Designing a minibinder against trans-aconitate 2-methyltransferase

The target is trans-aconitate 2-methyltransferase, and its binder is a miniprotein of 86 residues.

Target sequence: MTADSTPAASFNTADSTSAASFDTGDSTPASYFDDMYRGAADPWHLAERWYERRKYDLTVAALPQERYRRAFEPACSVGELTRRLAARCDTVLACDRVAGAVRTAQQRTSDLPQVTVRQMTVPAQWPEGTFDLIVLSEVLYYLDSATLQSVLDHTVAALEPGGTLATVHWNHPVDEHLCRGSDIAEILAGLPWVRLLADHREDDFVLQIHQRLRADGGRPATPAEQEGLV

Starting binder: MSEKEKFIEEAKEKVKSAVEKMKEKGKDHSPFPLLYGDKDSFFAVYINGEDLTLIVGIEGKNVKTLEAKNLEELLKKLEEYLESVD

Predicted structure:
Amino acid sequence: MTADSTPAASFNTADSTSAASFDTGDSTPASYFDDMYRGAADPWHLAERWYERRKYDLTVAALPQERYRRAFEPACSVGELTRRLAARCDTVLACDRVAGAVRTAQQRTSDLPQVTVRQMTVPAQWPEGTFDLIVLSEVLYYLDSATLQSVLDHTVAALEPGGTLATVHWNHPVDEHLCRGSDIAEILAGLPWVRLLADHREDDFVLQIHQRLRADGGRPATPAEQEGLV
Amino acid sequence: MSEKEKFIEEAKEKVKSAVEKMKEKGKDHSPFPLLYGDKDSFFAVYINGEDLTLIVGIEGKNVKTLEAKNLEELLKKLEEYLESVD
């Protein structure tokens, strides 16, 4: 959970100068995240809070496929959602830009051979292969509009037709956040080649499930349709 | 012309058309899909000043990002990339 909005001790905007054409604005500085993890292995207390456990359980329960072949979770933080995803996936690739978060997530998932955690900065570094599940959890509101658009385009490009996009984001204003969960939902409503399957909104967070359409506009069957109930 | 050659030419034409239309209308971003046989592909073109960026997602292949300073260079890089894809 990223409910703790206490600002980092320092911000260093120089860290944002390395981006290719996709980093054309004022995304949240990398130093903010580095400073948070410098003081604690899990500075947002993501593993300890009932709020976070409930949100993660809802996120996993909302996934429309019982099992996924290959999932991608960028900005995995300390790996708490990553552990839960692993139960529904043959393989999970998780990443985070912050080395401390990666080390913690690797330790937290060391008993799960299907999980690989890498240090990566998306979208400038994008993983190989395609995925039938991509989870964007508590990450999009840090991105300026150009970087956000690039992440969403990379996501659609990497998501197999019929694949699942899960998004879950804090819905309260935070000084370090450029938008909130409800804003992200509106942006996703304009995203081509996905369709909304589930829309769970609370005051505290917005959880949405989208499915990747085929290039000809064909949509995947809903869970009930897949089982012949409709 | 082979099916691959037809796809490459169609992709180049759609990228060219997208860039030209973006410049006419002042848009920074133009995503579009394209089929190659029964495989999906996804393209997204960005313009930032003179710089062009193209994201290419072909079903079953790694996502590729191409950068160029003008349309001619971008289309050449796109062709080279698509020719290298099996």

The target's site combines a helix running through Gln149, Asp153, His154 and Ala157 with loops carrying Glu128, Pro161, Trp193 and Ala215, and a strand bearing Arg212. All structures and outcomes here are computed, and none has been tested experimentally. Each candidate makes substitutions in the baseline, the best binder so far.

What happens with Phe32Trp/Ile55Met/Glu59Val/Lys61Leu? Predicted affinity falls, and the binder cannot be placed reliably. In the baseline, Ile55 and Glu59 rest against target His154 and Pro161, while Phe32 and Lys61 only graze Trp193 and Thr130. No single substitution can be blamed.

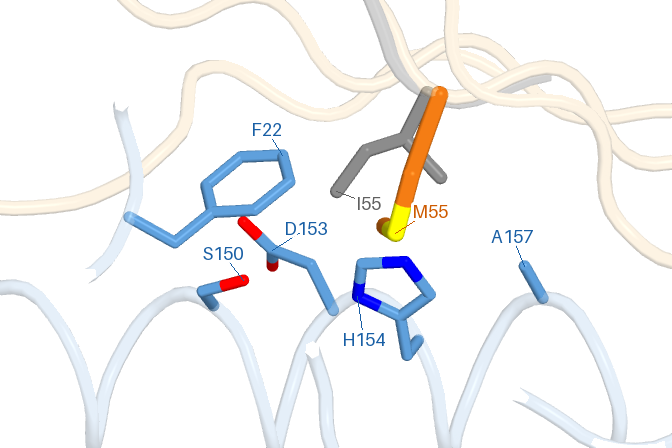
Ile55Met overlaid on the baseline pose near target Asp153 and His154, with the old side chain gray, the new orange and target residues blue. The close-ups each come from a single predicted structure, whose polar contacts are dashed; the text counts only contacts that most of the models share.

How does His29Arg/Phe42Tyr fare? Predicted affinity rises sharply, and this becomes the baseline. On the binder's first strand, Arg29 replaces histidine's hydrogen bond to target Asp153 with a salt bridge and adds a hydrogen bond to Gln149. On the second, Tyr42 keeps phenylalanine's contacts with Asp153, Val156, Ala157 and Trp193 while gaining a hydrogen bond to Asp153. Both plausibly suit that carboxylate, though their shares are unresolved.

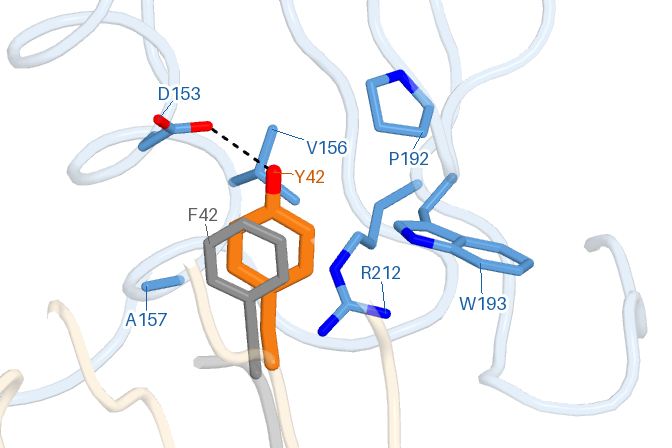
Phe42Tyr among target Asp153, Val156, Ala157 and Trp193.

What about Arg29His/Asn62Glu? It scores far below the baseline, with no dependable pose. Histidine gives up the salt bridge to target Asp153, and glutamate brings negative charge to a loop position where asparagine touches target Glu128. Either could be costly.

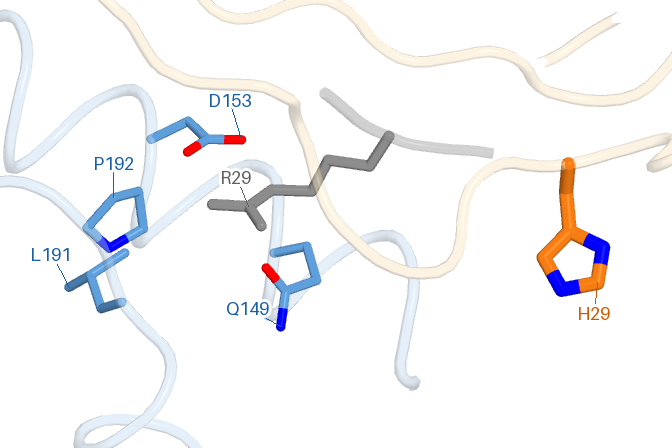
Arg29His overlaid on the baseline pose beside target Gln149 and Asp153.

Where does Leu34Ile/Asp38Asn lead? Predicted affinity is much lower, and the binding position becomes uncertain. Baseline Leu34 only brushes target Ala215, and Asp38 hydrogen-bonds to Arg214 through backbone. These contacts do not readily explain so large a loss.

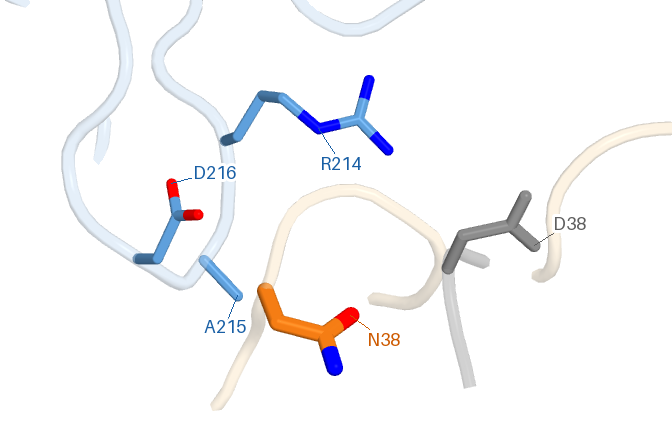
Asp38Asn overlaid on the baseline pose near target Arg214, Ala215 and Asp216.

What does Ile55Met do alone? It is predicted to destabilize the complex greatly, leaving no trustworthy pose. Isoleucine on the third strand lies against target His154. Its branched shape may support both strand and contact better than flexible methionine does.

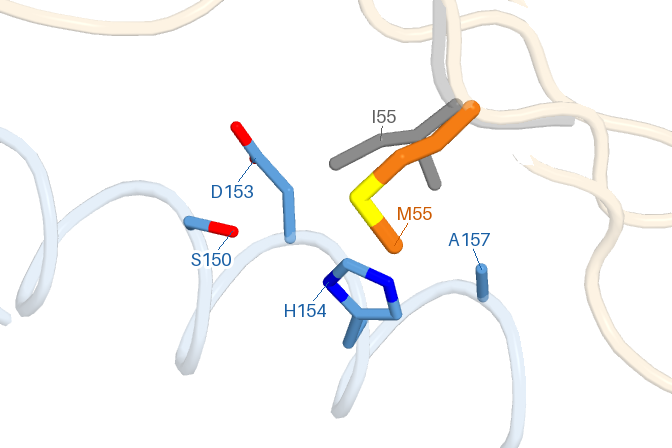
Ile55Met overlaid on the baseline pose near target Ser150, His154 and Ala157.

And Thr65Tyr, on the fourth strand? It underperforms badly in silico and yields no reliable placement. Threonine hydrogen-bonds to target His154, and a large aromatic ring may not fit the same space.

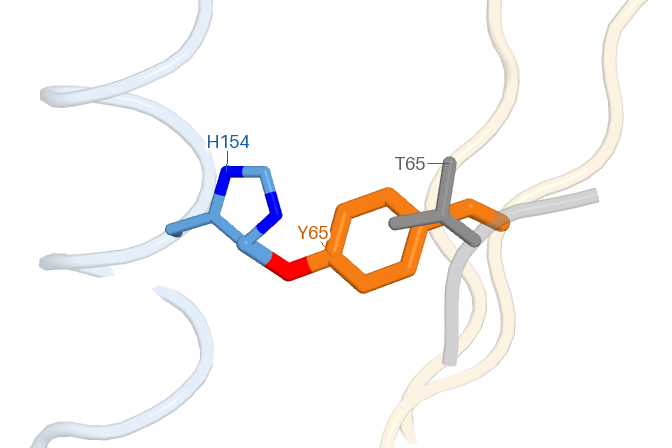
Thr65Tyr beside target His154.

How does the second strand take Tyr46Arg? Predicted affinity falls steeply. Tyrosine hydrogen-bonds to target Asp153 and the backbone of Gln149, whereas arginine bonds to the backbone of Ala146. Positive charge near Asp153 apparently cannot replace a well-positioned hydroxyl.

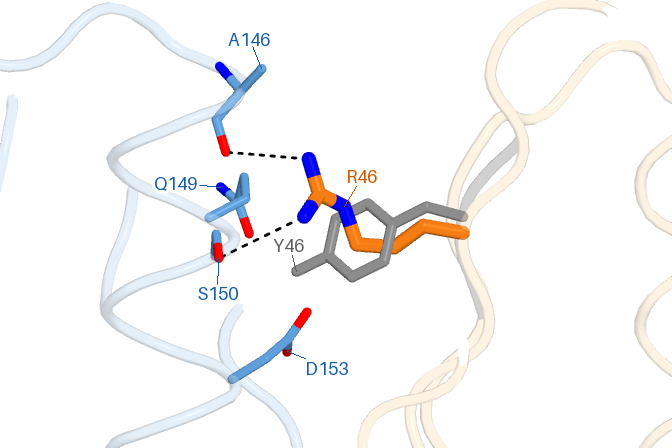
Tyr46Arg with target Ala146, Gln149 and Asp153.

What comes of Asp38Gln/Tyr42Glu/Val63Tyr/Thr65Asn? The candidate scores far below the baseline, its pose unresolved. Glu42 removes a central ring and puts an acid near target Asp153, while Tyr63 adds bulk where valine meets target Trp126, Ala157 and Ala158. Both are suspects, but the substitutions at 38 and 65, beside target Arg214 and His154, could also contribute.

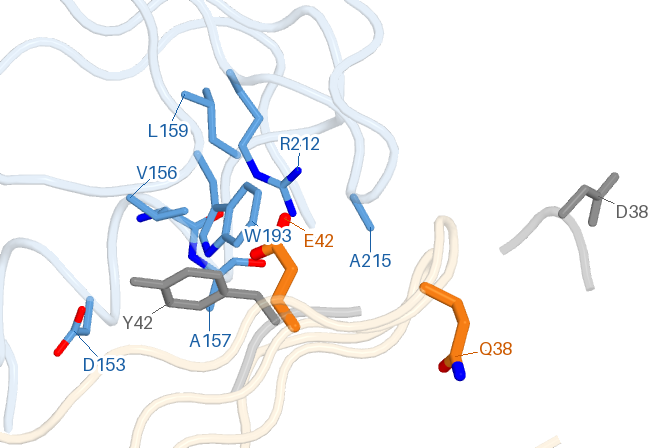
Tyr42Glu and Asp38Gln overlaid on the baseline pose, with target Asp153, Trp193, Arg212 and Ala215.

What is the effect of Pro31Ser? Predicted affinity rises, and serine is carried forward. Proline sits against target Pro192, whereas serine only skims Pro192 and Trp193, and binder Arg29 loses its hydrogen bond to Gln149. The contacts do not explain the gain; perhaps the first strand settles better without proline's constrained backbone.

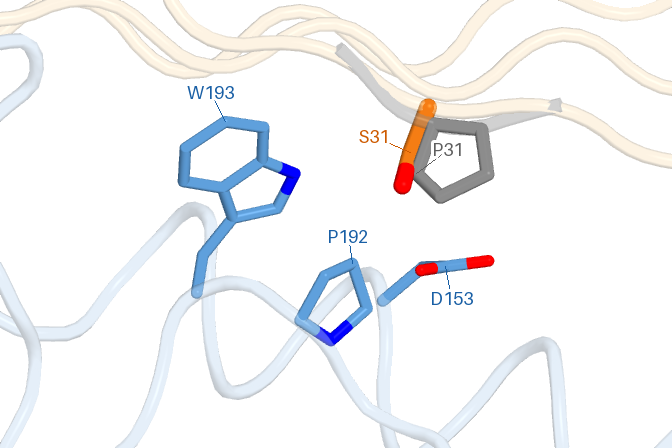
Pro31Ser near target Pro192 and Trp193.

What about Pro33Met, on the same strand? It is predicted to stabilize the complex and joins the baseline. Methionine retains proline's contacts with target Trp193 and Ala215 and also reaches Arg212. The longer nonpolar side chain probably fills this patch more fully.

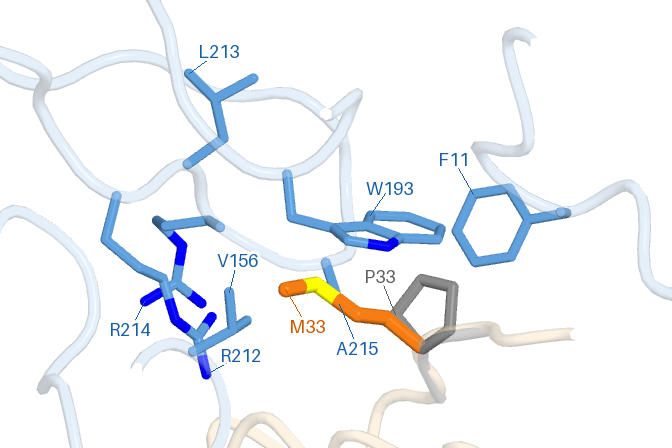
Pro33Met near target Trp193, Arg212 and Ala215, with the old binder overlaid on the new pose.

How does Asp28Asn/Ser30Ala/Asn62Ser/Thr65Val compare? It outperforms the baseline in silico and replaces it, with a shifted pose. Positions 28 and 30 make no lasting target contact before or after. Ser62 preserves asparagine's contact with target Glu128 and its hydrogen bond to the Gly129 backbone. Val65 only grazes target His154, as threonine does by this stage. The contacts leave the gain unexplained.

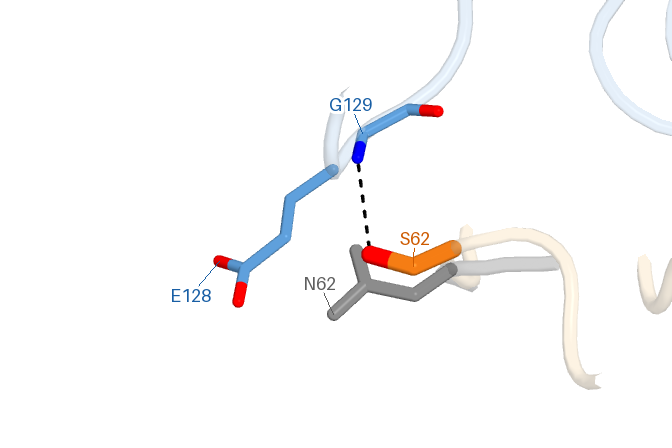
Asn62Ser beside target Glu128 and Gly129.

What follows from Ser62Arg? Predicted affinity is lower. Arginine forms a salt bridge with target Glu128 but loses the hydrogen bond to the Gly129 backbone. The pose shifts, bringing binder Lys27 against target Thr6 and binder Val63 against His154. An exposed salt bridge may be worth less here than a short side chain's close fit.

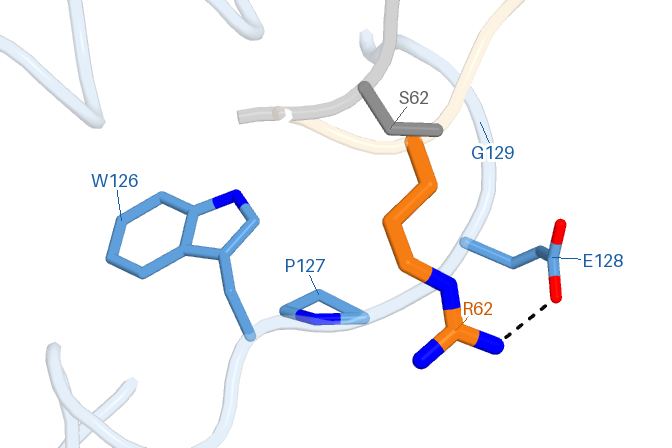
Ser62Arg with target Trp126, Glu128 and Gly129.

And Glu72Asp, in the binder's second helix? Predicted affinity is essentially unchanged, so the baseline stays. The pose shifts, but neither acid makes steady contact with the target.

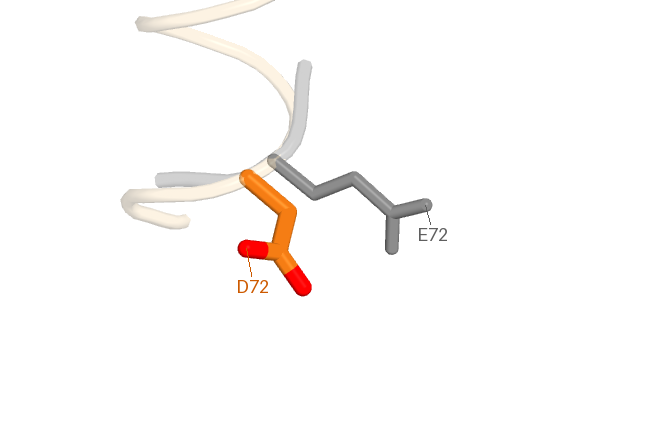
Glu72Asp, with no target residue close enough to draw.

What does Tyr36Val bring? Predicted affinity falls a long way, and no credible pose emerges. Tyr36, on the first strand, has no persistent target contact, so the interface offers no explanation. Its ring may support the binder's own fold.

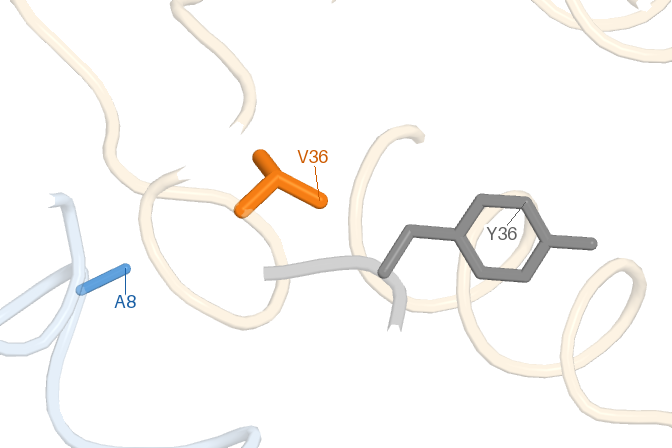
Tyr36Val overlaid on the baseline pose near target Ala8.

How does Lys27Ala turn out? It scores about level with the baseline and is not kept. This loop lysine has no stable target contact, and alanine merely brushes target Phe11 in a shifted pose.

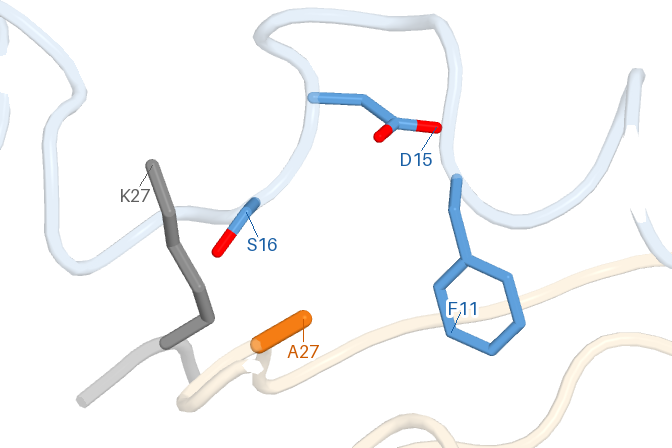
Lys27Ala near target Phe11, Asp15 and Ser16.

What happens with Glu10Leu/Asp40Ile/Ile55Ser/Glu59His? It underperforms severely in silico, without a reliable pose. Baseline Asp40 forms a salt bridge with target Arg212 and a hydrogen bond to the Ala215 backbone, which an isoleucine side chain cannot supply. Ile55 and Glu59, against target His154 and Pro161, change too, as does the noncontacting Glu10, so the cause is not isolated.

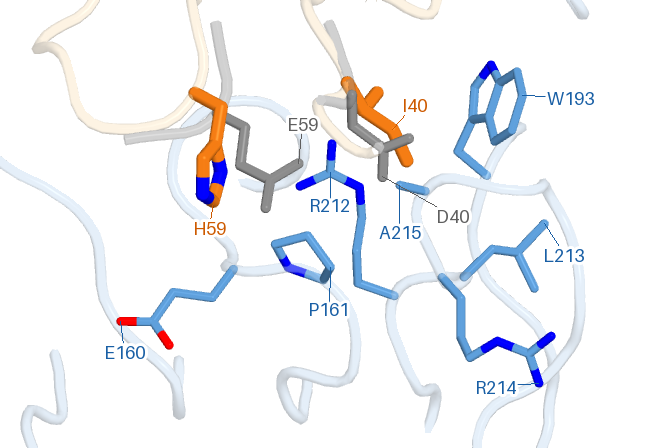
Asp40Ile and Glu59His near target Pro161, Arg212 and Ala215.

What about Glu10Ile, in the first helix? Predicted affinity holds about steady, and the baseline is retained. The pose moves, but neither side chain consistently reaches the target.

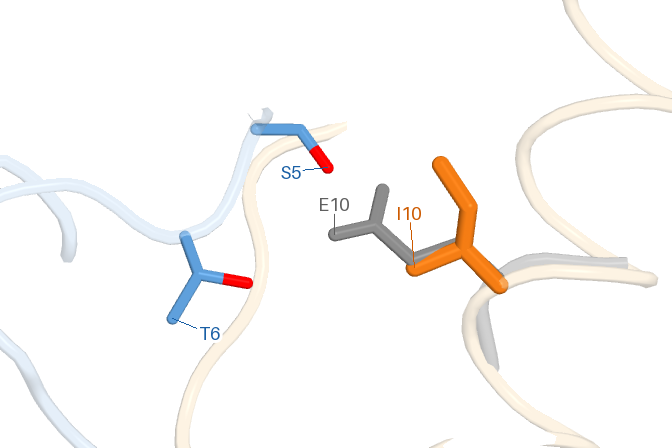
Glu10Ile near target Ser5 and Thr6.

The best design therefore carries Asp28Asn/His29Arg/Ser30Ala/Pro31Ser/Pro33Met/Phe42Tyr/Asn62Ser/Thr65Val. It scores far above the start, with a confidently predicted interface in which Ser31 now hydrogen-bonds to target Trp193.

Final binder: MSEKEKFIEEAKEKVKSAVEKMKEKGKNRASFMLLYGDKDSYFAVYINGEDLTLIVGIEGKSVKVLEAKNLEELLKKLEEYLESVD

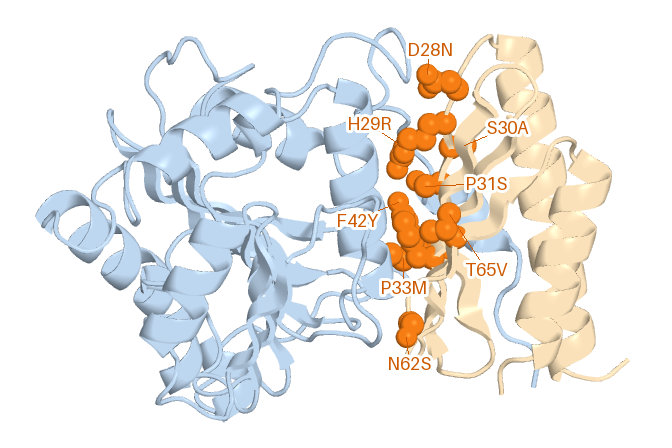
The final complex, target pale blue and binder pale orange, with side chains that differ from the start as orange spheres.

What does this target want? The predictions favor surrounding its Asp153 with a positive charge from binder Arg29 and hydroxyls from Tyr42 and Tyr46, with the Tyr42 ring covering target Val156, Ala157 and Trp193. Beside that tryptophan, they prefer serine at binder position 31 and methionine at 33 to prolines. They retain an acid at binder position 40 for target Arg212, branched nonpolar Ile55 against His154, and compact Val63 against Trp126, Ala157 and Ala158, although 40 and 63 are never varied alone. Binder position 62 appears to suit a short, neutral, polar residue beside target Glu128 and Gly129.

The predictions argue against methionine at binder position 55, tyrosine at 65, and arginine at 46 or 62, even though acidic target residues lie near the last two. More tentatively, they discourage acids facing target Asp153 or Glu128. They also favor keeping binder Tyr36, since a residue can matter without steadily touching the target.